# Substitutions in a minibinder against a MAGI1 PDZ domain

The target is a PDZ domain of human membrane-associated guanylate kinase, WW and PDZ domain-containing protein 1 (MAGI1).

Target sequence: TVHIVKGPMGFGFTIADSPGGGGQRVKQIVDSPRCRGLKEGDLIVEVNKKNVQALTHNQVVDMLVECPKGSEVTLLVQR

Starting binder: SNYSDEELLLIFMGIVMKYKDRSDEEIFNEANKYLSDDDIDRVIDTFVDEYGDGVGWPPGSPLMRIWLVLYYAYKEIEERRANQ

Predicted starting complex, target first:
Amino acid sequence: TVHIVKGPMGFGFTIADSPGGGGQRVKQIVDSPRCRGLKEGDLIVEVNKKNVQALTHNQVVDMLVECPKGSEVTLLVQR
Amino acid sequence: SNYSDEELLLIFMGIVMKYKDRSDEEIFNEANKYLSDDDIDRVIDTFVDEYGDGVGWPPGSPLMRIWLVLYYAYKEIEERRANQ
Repeated sequence: TVHIVKGPMGFGFTIADSPGGGGQRVKQIVDSPRCRGLKEGDLIVEVNKKNVQALTHNQVVDMLVECPKGSEVTLLVQR
Repeated sequence: SNYSDEELLLIFMGIVMKYKDRSDEEIFNEANKYLSDDDIDRVIDTFVDEYGDGVGWPPGSPLMRIWLVLYYAYKEIEERRANQ
């Protein structure tokens, strides 16, 4: 699992649809220190202990955008 | 600065798009000639409030380019202030 604290400009990574399905993958890491433990290509399986693999790109984006600044997200990723 | 938040945002976005092929650092340094670190903080807040935080944006889009430069600026300004 990976723990990331949301900063004033977000969590410091971007996501895109995984080729072939299965949910969202980390597309780009913009803030490496903030995103310690996360790598490009990681499949996002859970956000805060909730499986998000069946959610659309926009649904997962909204989930992350709605997190308050300063809050921590817990990600379960599959490499 | 006497500019409104929206005017500062438009000025910054214009600088980014004028020099869009330069590095994030080069664009930030160019903008910083005209806009103070406090002005750029206002741009960051205004941009995120109006457009969001980039997490789901397509690579290569104009908004993504601007967000990446602002992210660089955010980290640089944070470092400067930590060294005061």

Every structure and binding outcome here is predicted rather than measured.

## V48Y

V48, in the binder's third helix, rests against target M9. Replacing it with tyrosine leaves computed binding about the same. The ring keeps that contact and reaches target K69, while binder W67 gains a hydrogen bond to the M9 backbone. These additions apparently bring little, and the starting design remains the parent.

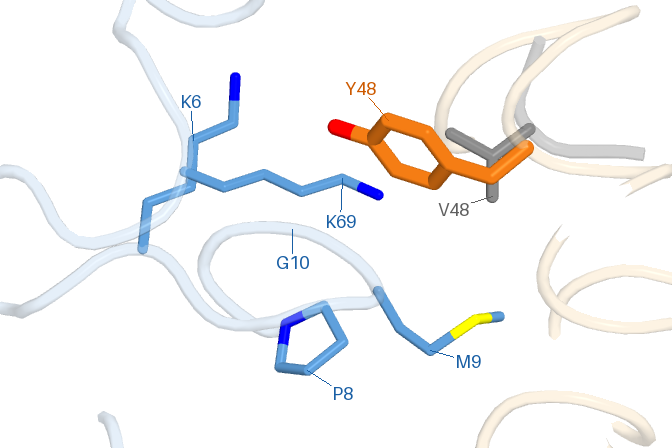
V48Y, with the old side chain in gray, the new one in orange, and target K6, P8, M9, G10 and K69 in blue. The close-ups each come from a single predicted structure, whose polar contacts are dashed; the text follows the consensus of the predictions, so the two can differ.

## L68N

Binder L68, in helix 4, lies against target V30. The asparagine variant ranks worse than the parent. N68 only grazes V30, and neighboring binder W67 loses target T14. A polar amide is probably a poor partner for the hydrophobic valine.

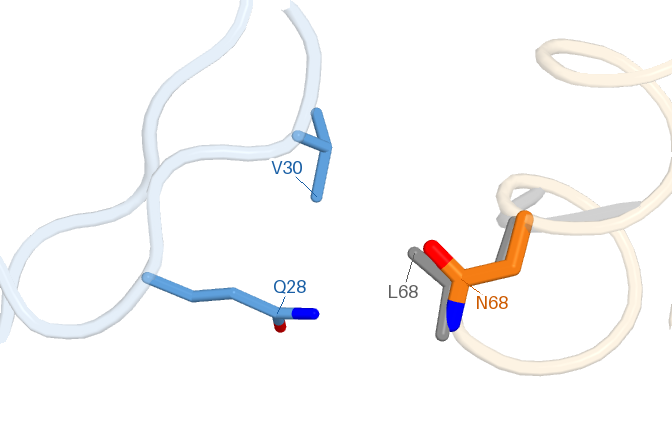
L68N beside target Q28 and V30.

## G56T

G56 sits in a binder loop, where its backbone hydrogen-bonds to target H57. Threonine is slightly disfavored by the calculation. It touches H57 but lacks the hydrogen bond, perhaps because a branched residue cannot easily adopt glycine's backbone shape.

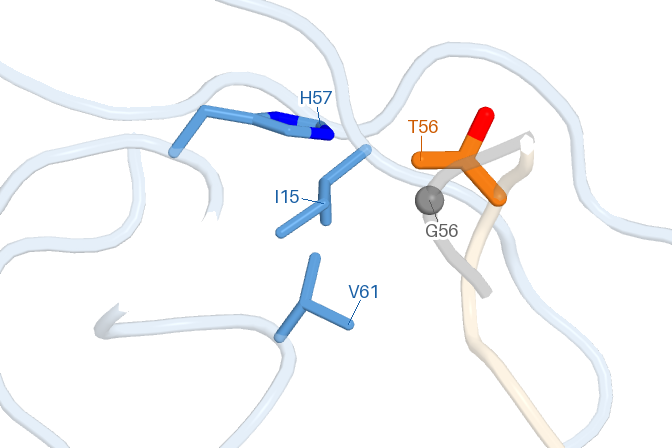
G56T with target I15, H57 and V61.

## D45Y

D45, in binder helix 3, has no consistent contact with the target. Tyrosine here is predicted to improve binding. It makes no consistent contact either, so the interface offers no direct explanation. The D45Y variant becomes the parent.

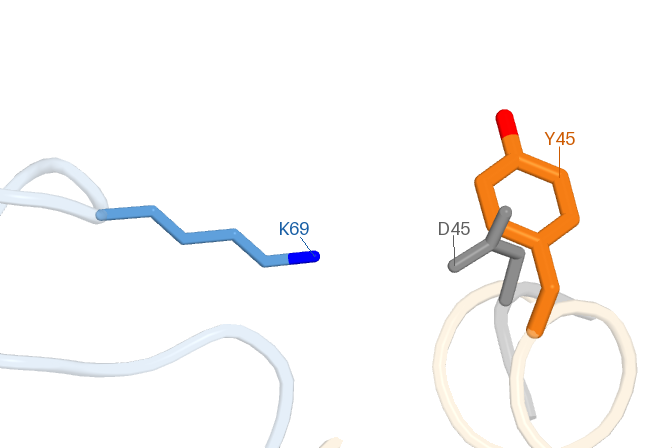
D45Y with target K69.

## Y71V

From helix 4, binder Y71 touches target M9, G12, V30 and D31 and hydrogen-bonds to D31. With valine, computed binding drops sharply. The binder can no longer be placed reliably on the target, which suggests that a short side chain cannot span the two target loops holding these residues.

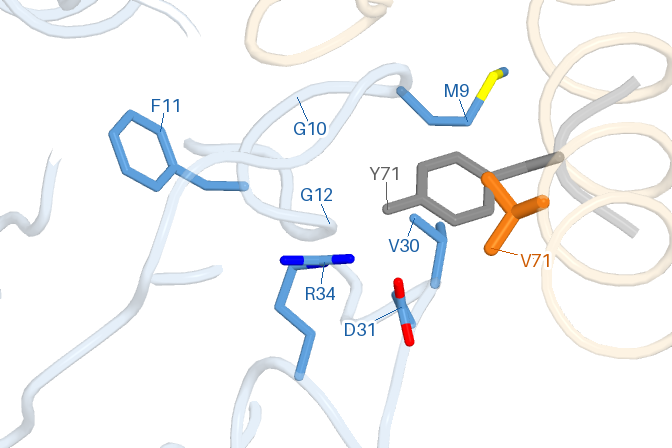
Y71V among target M9, G12, V30, D31 and their neighbors.

## W67I

Binder W67, also in helix 4, covers target T14 and V30. The isoleucine variant is expected to be a much weaker binder. I67 merely brushes target M9, and binder Y71 loses its contact with target G12 and its hydrogen bond to D31. Removing the broad ring seems to unsettle the neighboring contacts too.

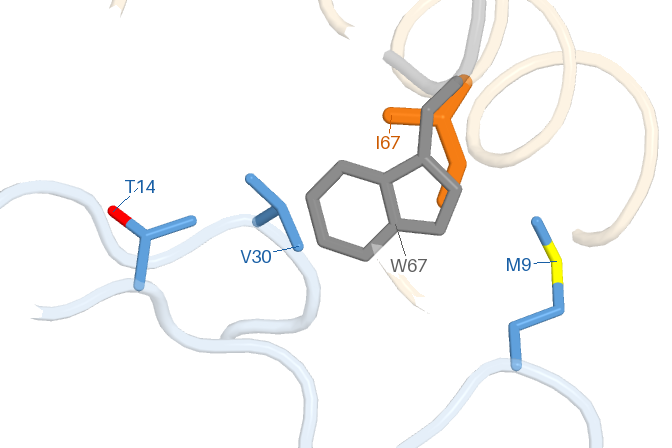
W67I with target M9, T14 and V30.

## D24N+P58S+K75Y

Binder D24 in helix 2 and P58 in the loop have no regular target partner, while K75 in helix 4 hydrogen-bonds to the backbone of target V30. Together, the substitutions are predicted to impair binding. N24 and S58 still lack partners. Y75 leans on target D31 and hydrogen-bonds to it, and binder Y71 loses its own bond to D31. This variant alone cannot show which substitution is responsible.

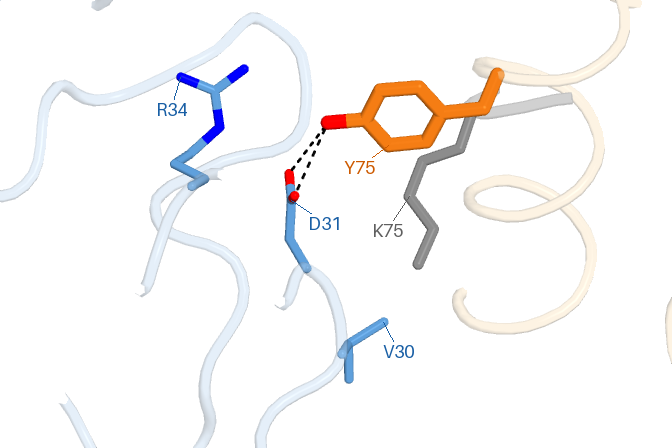
K75Y from the triple variant, with target V30, D31 and R34.

## K75Y

Here only binder K75, with its hydrogen bond to the target V30 backbone, is replaced. The variant ranks worse, so K75Y is unfavorable by itself. Y75 again touches and hydrogen-bonds to target D31, although binder Y71 now keeps its bond. Losing a flexible, positive side chain beside the acidic D31 is a plausible cause.

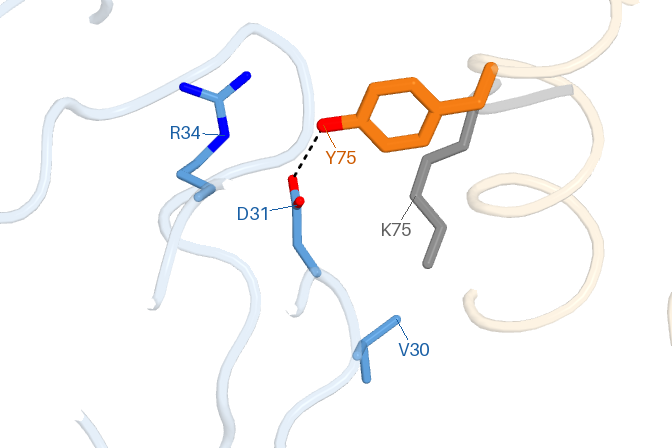
K75Y alone, with target V30, D31 and R34.

## L68K+Y71W+K75Y

All three positions lie in binder helix 4. L68 touches target V30, K75 bonds to that residue's backbone, and Y71 spans target M9, G12, V30 and D31. The calculation strongly disfavors the combination. K68 retains V30, Y75 engages D31, and W71 spreads onto target G10, F11 and R34 but lacks tyrosine's hydrogen bond to D31. Binder G56 loses its bond to target H57, and binder Y74 loses target M9. The larger ring may displace its neighbors, though its effect is not isolated.

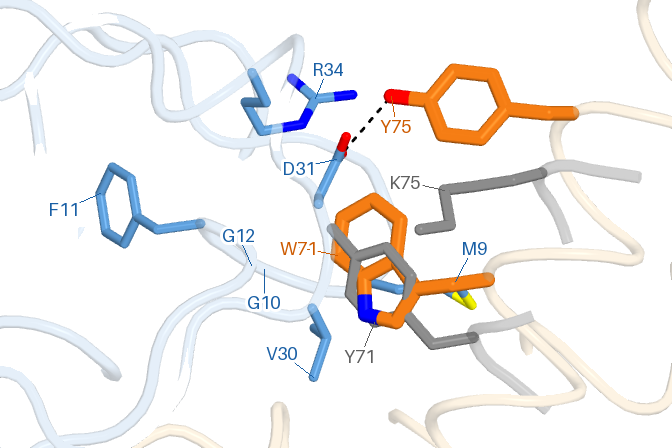
Y71W+K75Y with target M9 through G12, V30, D31 and R34.

## Y74V

Binder Y74, in helix 4, lies over target P8 and M9. The valine variant ranks far worse, and no dependable bound arrangement emerges. Aromatic rings pair well with proline and methionine, and valine is probably too short to cover them.

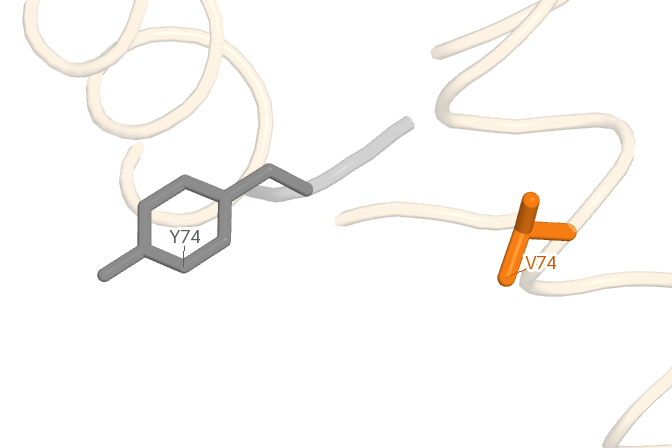
Y74V, with the parent overlaid on the variant's pose and no target residue near enough to draw.

## K75R

Arginine replaces binder K75, the hydrogen-bond partner of the target V30 backbone. Computed binding is essentially unchanged. R75 trades that bond for a salt bridge to target D31 and also touches P33. Set beside K75Y, this supports the idea that positive charge matters here. The parent keeps its lysine.

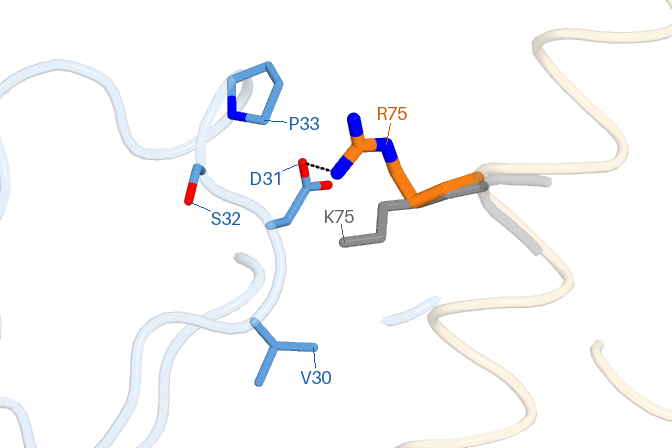
K75R with target V30, D31, S32 and P33.

## G54S

G54, in the binder loop, makes only glancing contact with target T14. Serine is predicted to impair binding severely. Its own contact is just as faint, but binder G56 loses its hydrogen bond to target H57, and binder W67 and Y71 lose target T14 and G12, respectively. Glycine probably allows a loop shape on which these contacts depend.

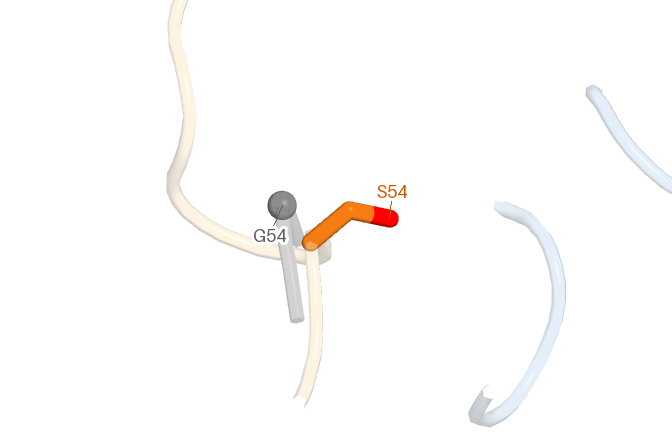
G54S, with no target residue close enough to show.

## I44W

Binder I44, in helix 3, sits against target M9. With tryptophan, the design is expected to be a far weaker binder. Its position on the target becomes uncertain. Several binder side chains already surround M9, so there may be no room for the bulky indole.

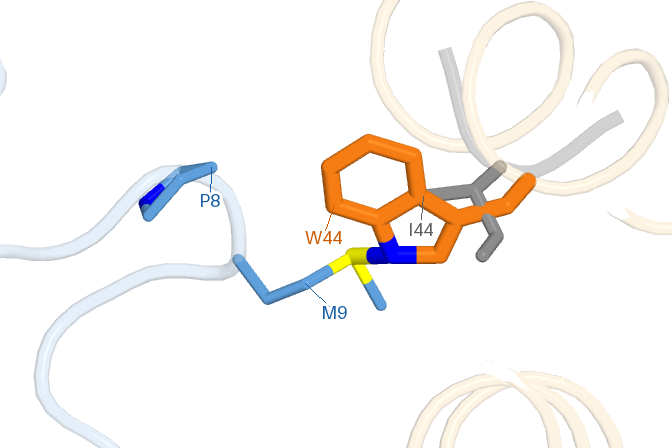
I44W beside target P8 and M9.

## G56M

Methionine replaces binder G56, whose backbone bonds to target H57. Computed binding goes down. M56 reaches V61 and V65 on a target helix, but the H57 bond disappears, as does the main-chain hydrogen bond between binder V55 and target I15. As with threonine, the added side-chain contact seems not to repay the lost backbone bonding.

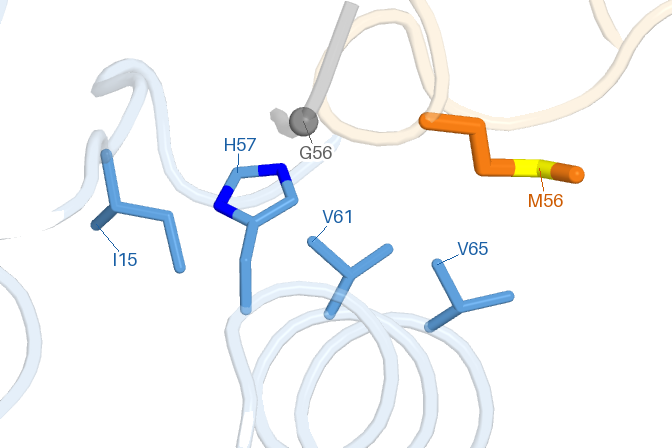
G56M with target I15, H57, V61 and V65.

## E50R

E50, in binder helix 3, makes no lasting contact with the target. Reversing its charge leaves the variant roughly level with the parent. R50 finds no partner either, which likely explains the tolerance, and the substitution is not kept. A salt bridge forms between binder D53 and target K6, but it also appears in disfavored variants and says little about the outcome.

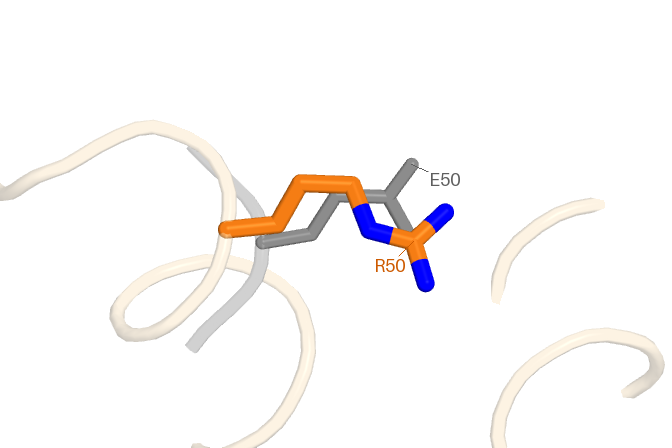
E50R, with no target residue within drawing range.

## Y71G

This substitution removes the binder side chain that touches target M9, G12, V30 and D31. The variant ranks far below the parent and, like Y71V, has no reliable placement. Loss of the ring is the likely shared cause, and glycine may also loosen helix 4.

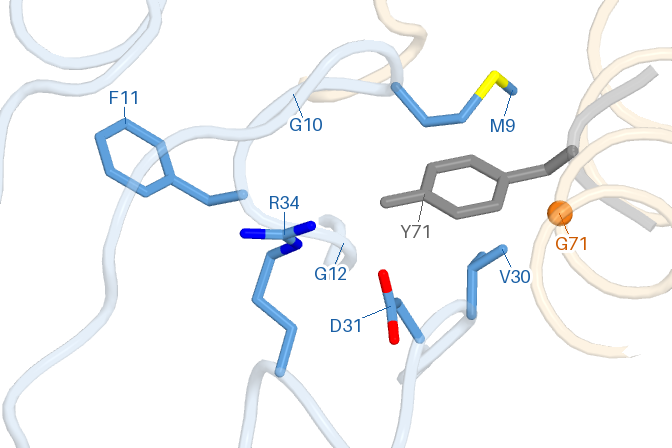
Y71G among target M9, G12, V30, D31 and their neighbors.

## W67Y

Tyrosine replaces binder W67, which rests on target T14 and V30. Computed binding goes up. Y67 gives up T14, keeps V30, and both touches target M9 and hydrogen-bonds to its backbone. Binder K75 shifts from the V30 backbone to a salt bridge with target D31. Given the isoleucine result, this position appears to need an aromatic ring, and tyrosine may fit best because it adds a well-placed hydroxyl. D45Y+W67Y becomes the parent.

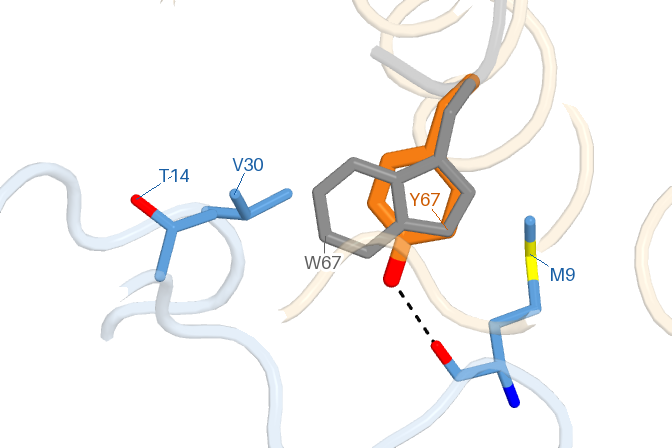
W67Y with target M9, T14 and V30.

## K20S+D24N+Y51F

Binder K20 lies in a loop, D24 in helix 2 and Y51 in helix 3, and none regularly touches the target. The combination is favored by the calculation and is carried forward. The new residues also lack regular contacts, although binder Y74 gains a hydrogen bond to target R34. That bond also appears in neutral variants, so the contacts do not explain the gain, and no single substitution can take the credit.

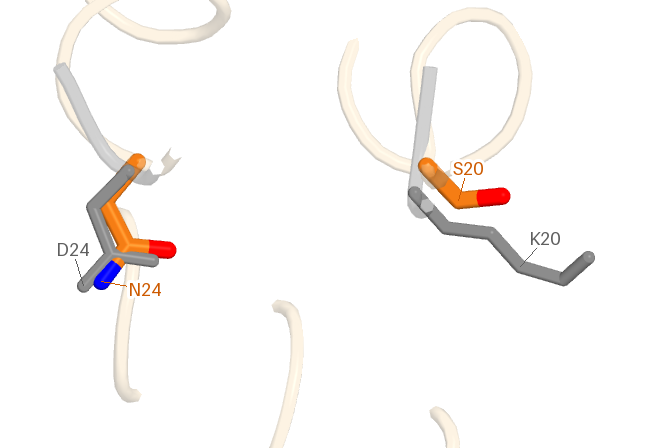
K20S+D24N, with no target residue near enough to appear.

## The final design: K20S+D24N+D45Y+Y51F+W67Y

Best design overall: SNYSDEELLLIFMGIVMKYSDRSNEEIFNEANKYLSDDDIDRVIYTFVDEFGDGVGWPPGSPLMRIYLVLYYAYKEIEERRANQ

This design ranks far better than the starting binder, and its interface is predicted with confidence. In this model binder Y45 rests against target P8, a contact that was not consistent when the substitution first appeared.

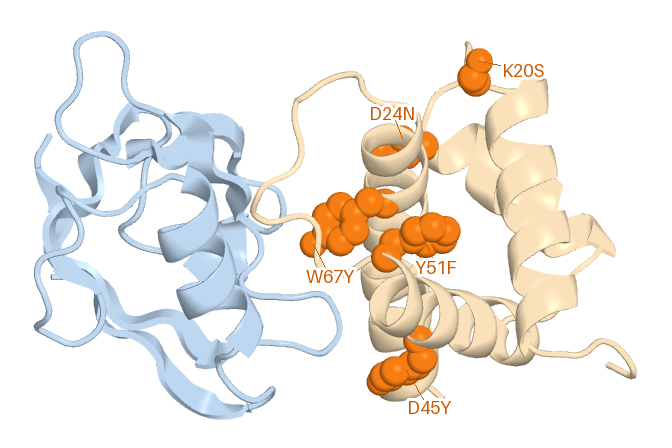
The final complex, with the target in pale blue, the binder in pale orange and the side chains that differ from the start as orange spheres.

## What this target wants from a binder

The predictions favor a binder that surrounds target M9 and reaches across to V30 and D31. Aromatic residues on binder helix 4 carry this interface: Y71 spans both target loops, Y74 covers target P8 and M9, and position 67 does better with tyrosine than with tryptophan. The smaller, nonaromatic replacements tried at these positions are all strongly disfavored.

Around this core, the calculation prefers hydrophobic leucine to asparagine at binder position 68, isoleucine to bulky tryptophan at 44, and positively charged lysine or arginine to tyrosine at 75. In the binder loop it favors glycine at 54 and 56, with backbone hydrogen bonds from V55 to target I15 and from G56 to target H57.

Positions without direct contacts are worth exploring, since some substitutions there improve predicted binding. Extra contacts alone are a poor guide, and the predictions argue against shrinking the aromatic core or trading the loop's backbone hydrogen bonds for side-chain bulk.